Design review of a minibinder against a STAS/SEC14 domain-containing protein

The target was a STAS/SEC14 domain-containing protein from Xanthomonadaceae, possibly one domain of a longer chain.

Target sequence: MYEPLPSADHIGAYRFTGTLDRADYDACIADVEARLQRHGRIGIYCELDGFTGLTLPALGRDLEYAWRNFGQYHRFARVAVVTTPGFVAGMTQFASHFLPNTEVKVFAPDARVMAQNWVTDFDPEQDSADAD

Starting binder: QSILEAYFSRRGSLRDLREAFAFYTSRARRNIERHVRSGSGSAREIRAAERELARTEEEFERELRALQ

The predicted pose of the binder on its target:
């Protein structure tokens, strides 16, 4: 299940509960794309609340979308992930390979306010040439 | 305007780019296997996801060769 959360305009904030289907994936991507149209760089705040992954149709969309937008990932300035310890190693390894220009932090569930403040604290109007 | 250009300028090597992509596709493959093992998803959905993964791998290799 996908739930958008209240956030600053340059932050996409989401809660992922259980398994995401294709409709959930597409809705989340549409929100991310809308924010990228309004800002040079954005932040992502996500909460993994009993998150179990993607349905096969959603995984197919992820493969299609993520690959074709690989060159746009420099536009993510910060990513905050609120999750339990079971996902930390996977998120750290993912970030090191895919998000070399992005500050990524993983937070425990009791640090949500800290995560929200941290992910928001950058200048979204900064020229993307610095990420080059 | 290469899909891979911004990533390449950060890392400076095609080997690092291959490793990042291989890590991504390995994760995707493990996700498909998890659905097979757990019985979640139809045979049609499994085949569709496997085809999309193979297409993605083929497209990546073509883009890498174009960068050489």

The site was a largely hydrophobic surface spanning the target's L54 to F70 and F94 to N101, faced by a three-helix binder of 68 residues. All structures and binding effects here were computed, and would need experiments to confirm them. Each candidate was built on the parent, the best design at that point.

1. R10→N with E52→M gave a gain in predicted affinity and became the parent. Binder R10 had lain against the target's N101; asparagine hydrogen-bonded to it through the backbone and also touched H74. Binder M52 kept the target's L63 and traded G60 for E64, plausibly suiting the leucine better than a charged glutamate had.

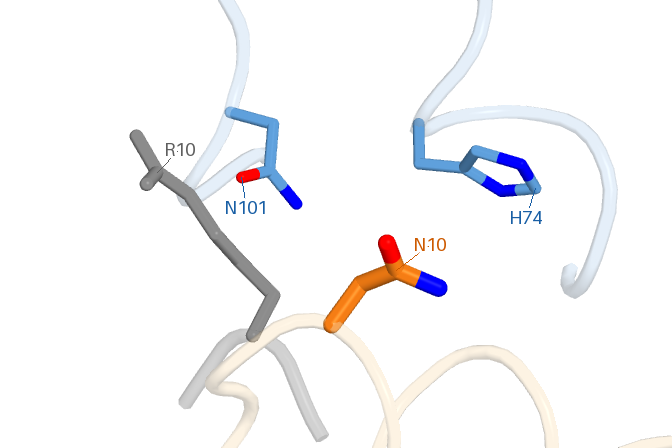
R10→N beside the target's H74 and N101, with the old side chain gray, the new one orange and target residues blue. Each close-up shows one of several predicted models, with close polar atoms joined by dashes; the text goes by what most predictions agree on, which may be fewer bonds.

2. After L17→A and E63→T, predicted affinity was lower, and the parent stayed. Binder L17 had rested on the target's F70, and binder E63 on W67. Both swaps shortened side chains, but no reliable pose emerged to show which mattered.

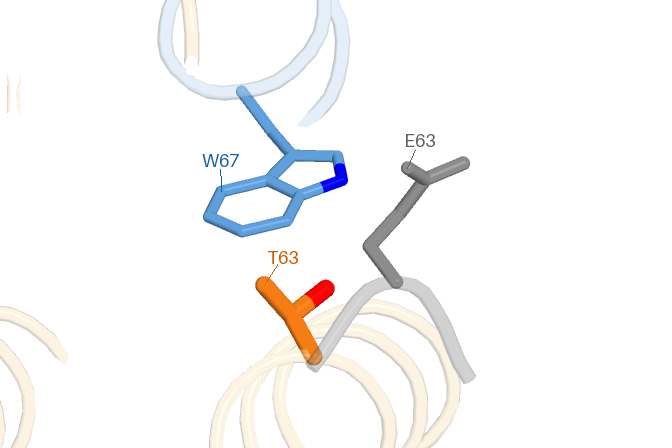
E63→T with the target's W67.

3. With Y7→F and F23→L, modelled binding suffered, and both were dropped. Binder F7 settled on the target's F70, which tyrosine had only grazed, while L23 touched the target's F94 as phenylalanine had. These contacts did not explain the loss.

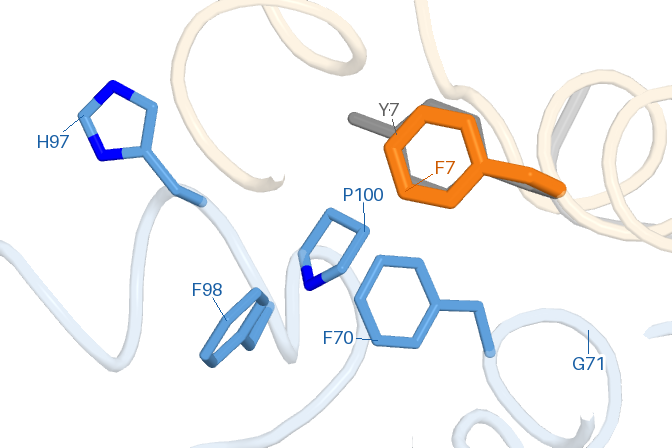
Y7→F among the target's F70, G71, H97, F98 and P100.

4. Carrying Y24→H and R27→M, the candidate was predicted to bind far more strongly, and it replaced the parent. Histidine gave up tyrosine's packing on the target's D62, L63 and A66 but kept a hydrogen bond to D62. Binder R27 had lacked a steady partner, whereas methionine reached the target's F87 and M91, and binder F23 gained M91 and A95. Covering this nonpolar patch probably helped, though neither swap was tested alone.

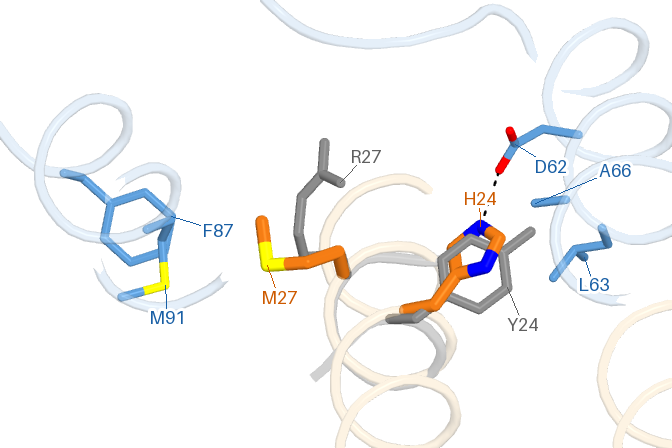
Y24→H and R27→M with the target's D62, L63, A66, F87 and M91.

5. The candidate with N31→W, L53→A and E59→V was expected to bind far less avidly and was discarded. In the parent, N31 had hydrogen-bonded to the target's L54 backbone, L53 had touched the target's L63, and E59 had lain on W67 and formed a salt bridge with R68. The swaps removed those polar groups and trimmed the leucine, but no dependable pose was available to separate their effects.

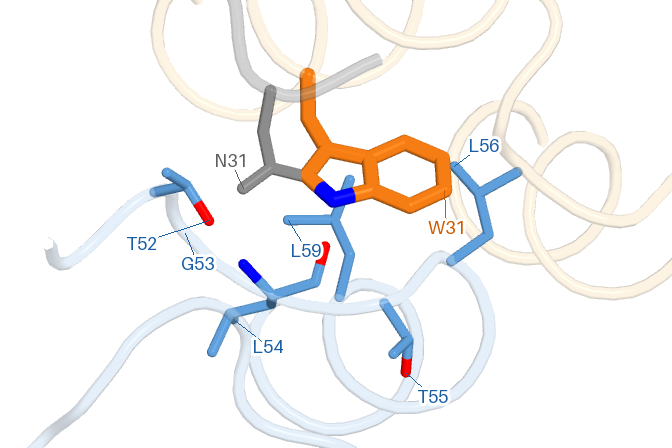
N31→W beside the target's T52 to L56 and L59.

6. R30→Q with E45→L brought a large loss in predicted affinity, leaving the parent in place. Binder R30 had lain against the target's F87, where glutamine found no lasting contact. Leucine merely kept glutamate's contact with the target's L56. Weaker coverage of F87 may have contributed, as may contacts lost elsewhere with the target's L59, E64 and F98.

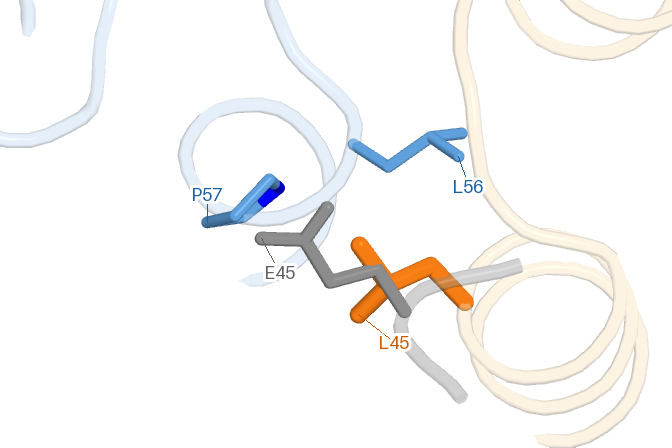
E45→L near the target's L56 and P57.

7. After L17→A, A20→L and T56→V, predicted affinity was higher, and all three were carried forward. Binder A20 had touched the target's F98; leucine instead reached F70, Y73 and L99. Binder A17 still met F70, and valine added the target's L63 to threonine's contact with W67. Fuller hydrophobic packing was the likely benefit, and L17→A, also present in candidate 2, was evidently tolerable in this setting.

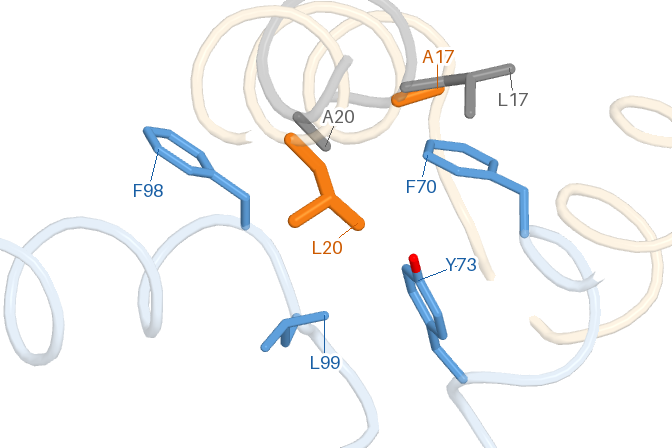
A20→L and L17→A with the target's F70, Y73, F98 and L99.

8. With H35→Y and M52→E, computed binding suffered, so the parent stood. Tyrosine reproduced histidine's hydrogen bond to the target's L54 backbone and its packing on T55 and L56. The restored glutamate sat near the target's E64, suggesting charge repulsion that methionine had avoided.

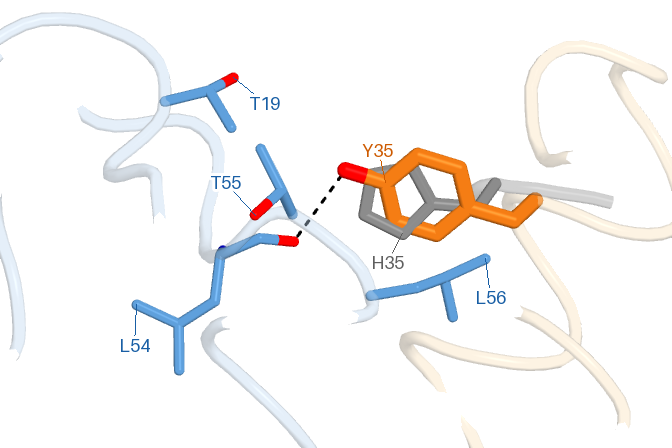
H35→Y with the target's T19, L54, T55 and L56.

9. Carrying I3→P, Y7→F and D16→M, the candidate was predicted to be a stronger binder and became the parent. Proline kept the target's W67 and exchanged F70 for R68. Binder F7 and M16 retained their respective contacts with the target's F70 and F98, and both gained P100, a surface that plausibly preferred nonpolar neighbours. Binder H24 switched its hydrogen bond from the target's D62 to Y73. Since Y7→F had also appeared in candidate 3, its own contribution remained uncertain.

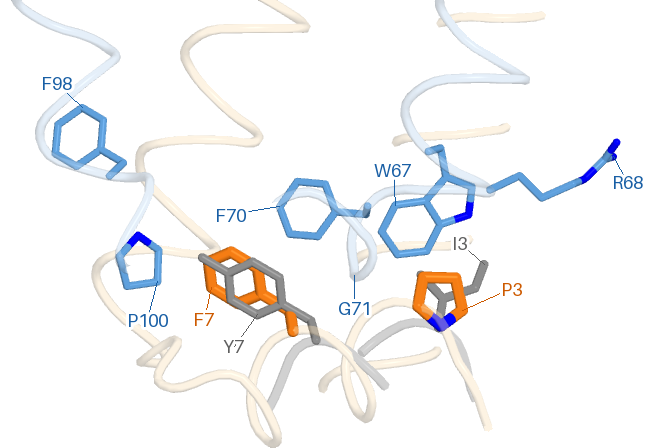
I3→P and Y7→F with the target's W67, R68, F70, G71, F98 and P100.

10. The candidate with R30→V and V56→W was expected to bind less avidly and was set aside. Valine still touched the target's F87, and tryptophan added A66 to the target's L63 and W67. However, binder A17 lost F70 and binder F21 lost W67, so the large ring may have displaced neighbouring packing.

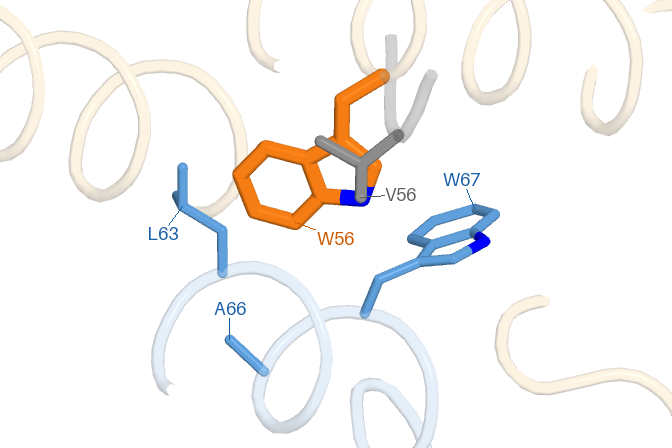
V56→W against the target's L63, A66 and W67.

11. M27→Q, A28→V and R30→V lowered predicted affinity, and none was kept. Binder V28 met the target's L59 and L63 just as alanine had. Neither Q27 nor V30 held a steady contact, giving up methionine's hold on the target's F87 and M91 and arginine's on F87. Uncovering that patch was the likeliest cost.

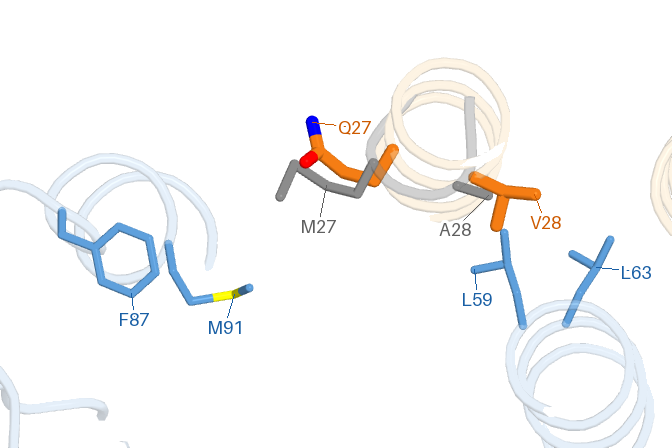
A28→V and M27→Q with the target's L59, L63, F87 and M91.

12. After E19→Y, G41→V and E63→K, predicted affinity was much lower, and the parent remained. Tyrosine kept the target's F98, valine pressed on the L56 that glycine had skimmed, and lysine added F70 to W67. Yet binder P3 and L4 both left the target's W67. That shift, or the loss of a flexible loop glycine, may have outweighed the new contacts.

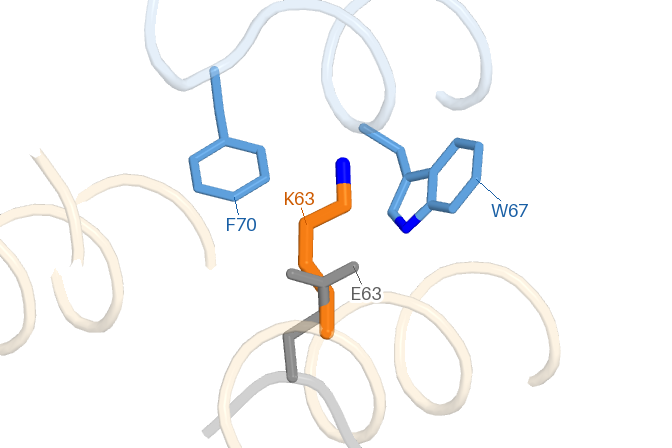
E63→K with the target's W67 and F70.

13. With F21→I and V56→F, modelled binding was about unchanged, and the parent was retained. Binder I21 kept the target's F70 but lost W67, while F56 added A66 to the target's L63 and W67. Shrinking one side chain may have offset enlarging the other.

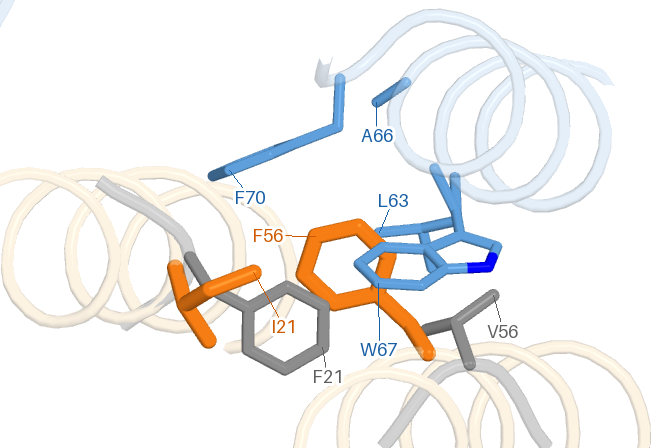
V56→F and F21→I with the target's L63, A66, W67 and F70.

14. Carrying R11→N, G41→E and F60→Q, the candidate was predicted to be far weaker and went no further. Binder R11 had hydrogen-bonded to the target's P100 backbone and N101 and formed a salt bridge with D132; the shorter, neutral asparagine only brushed P100 and N101. Binder E41 gained a hydrogen bond to the target's L56 backbone, and Q60 replaced an aromatic contact on W67 with a polar side chain. Losing arginine's network was one plausible cause.

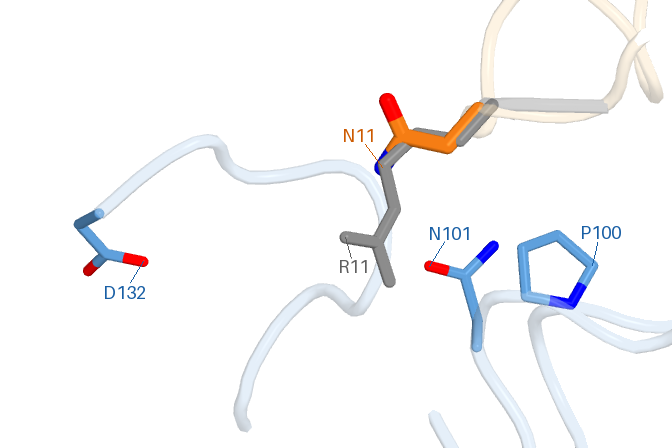
R11→N near the target's P100, N101 and D132.

15. The candidate with L4→N and E63→S was expected to bind less avidly and was not adopted. Binder L4 had packed on the target's W67 and F70. Asparagine kept F70 and hydrogen-bonded to the backbone of W67, F70 and G71, while serine scarcely reached the W67 that glutamate had touched. The new hydrogen bonds apparently could not repay the lost packing.

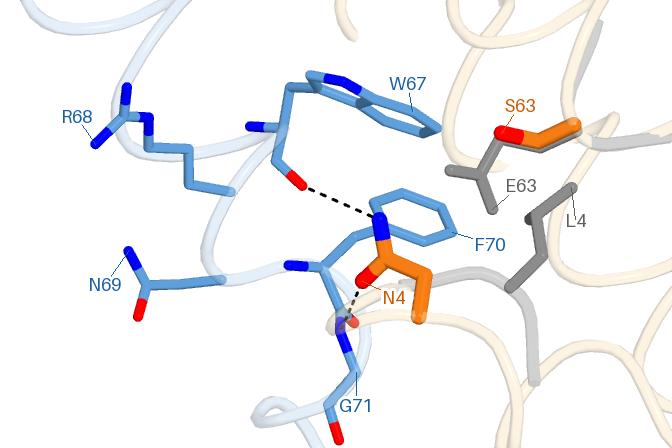
L4→N and E63→S beside the target's W67 to G71.

16. A28→V, E45→N and L53→M produced a loss in predicted affinity, and the parent stood. Each kept its predecessor's target partners: L59 and L63 for valine, L56 and P57 for asparagine, and L63 for methionine. Contacts shifted around binder positions 3 to 10, but offered no clear explanation.

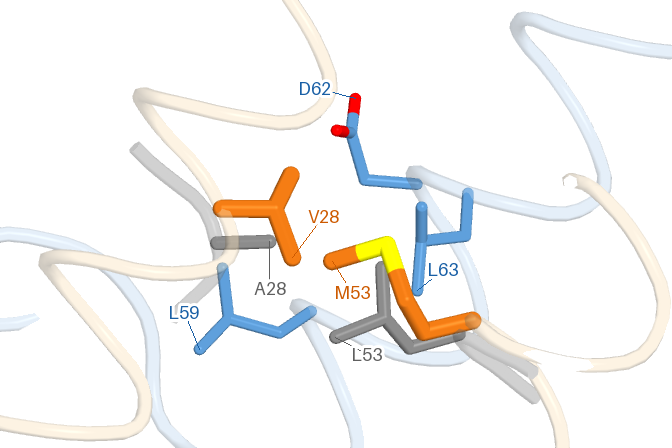
A28→V and L53→M with the target's L59, D62 and L63.

17. After F7→V, E45→I and E63→M, predicted affinity was far lower, and the swaps were dropped. In the parent, F7 had bridged the target's F70 and P100, E45 had touched L56 and P57, and E63 had met W67. Valine may have been too short for that bridge, but without a trustworthy pose the cause stayed open.

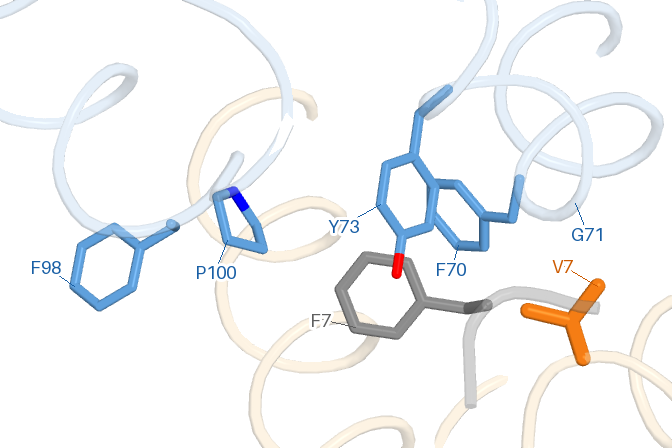
F7→V among the target's F70, G71, Y73, F98 and P100.

Candidate 9 was the best overall, with a confidently modelled interface and far better predicted binding than the start. It carried I3→P, Y7→F, R10→N, D16→M, L17→A, A20→L, Y24→H, R27→M, E52→M and T56→V.

Final binder: QSPLEAFFSNRGSLRMARELFAFHTSMARRNIERHVRSGSGSAREIRAAERMLARVEEEFERELRALQ

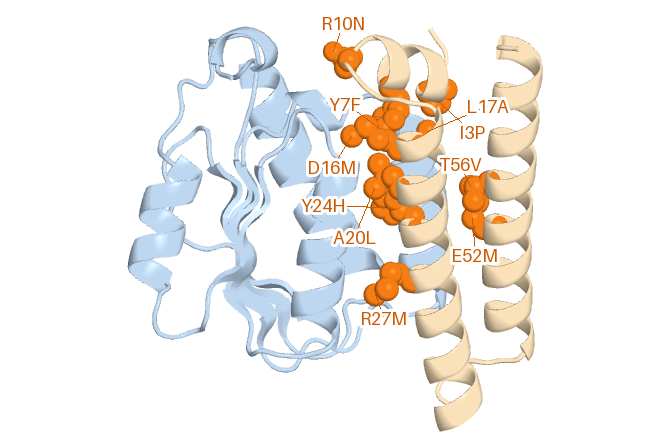
The final complex, with the target pale blue, the binder pale orange and side chains that differ from the start as orange spheres.

The predictions favored broad nonpolar coverage, although swaps always came in groups, so preferences at single positions remained inferences. Binder L4, F21, V56 and F60 surrounded the target's W67, while binder F7, M16 and L20 together covered F70 and F98 to P100. Binder F23, M27 and R30 covered the target's F87, M91 and A95, and binder M52 supplied an uncharged side chain beside the target's L63 and E64. The polar side chains worth keeping were binder N10 and R11 near the target's N101, H24 at Y73, N31 and H35 at the L54 backbone, and E59 at W67.

The predictions argued against shortening binder R11 or R30, putting polar side chains at binder positions 4, 27 or 60, or returning an acid to 52. Extra bulk at binder positions 28 and 56 brought no evident benefit. Every candidate that replaced binder G41, E45 or E63 was predicted to bind less well, which favored leaving them alone.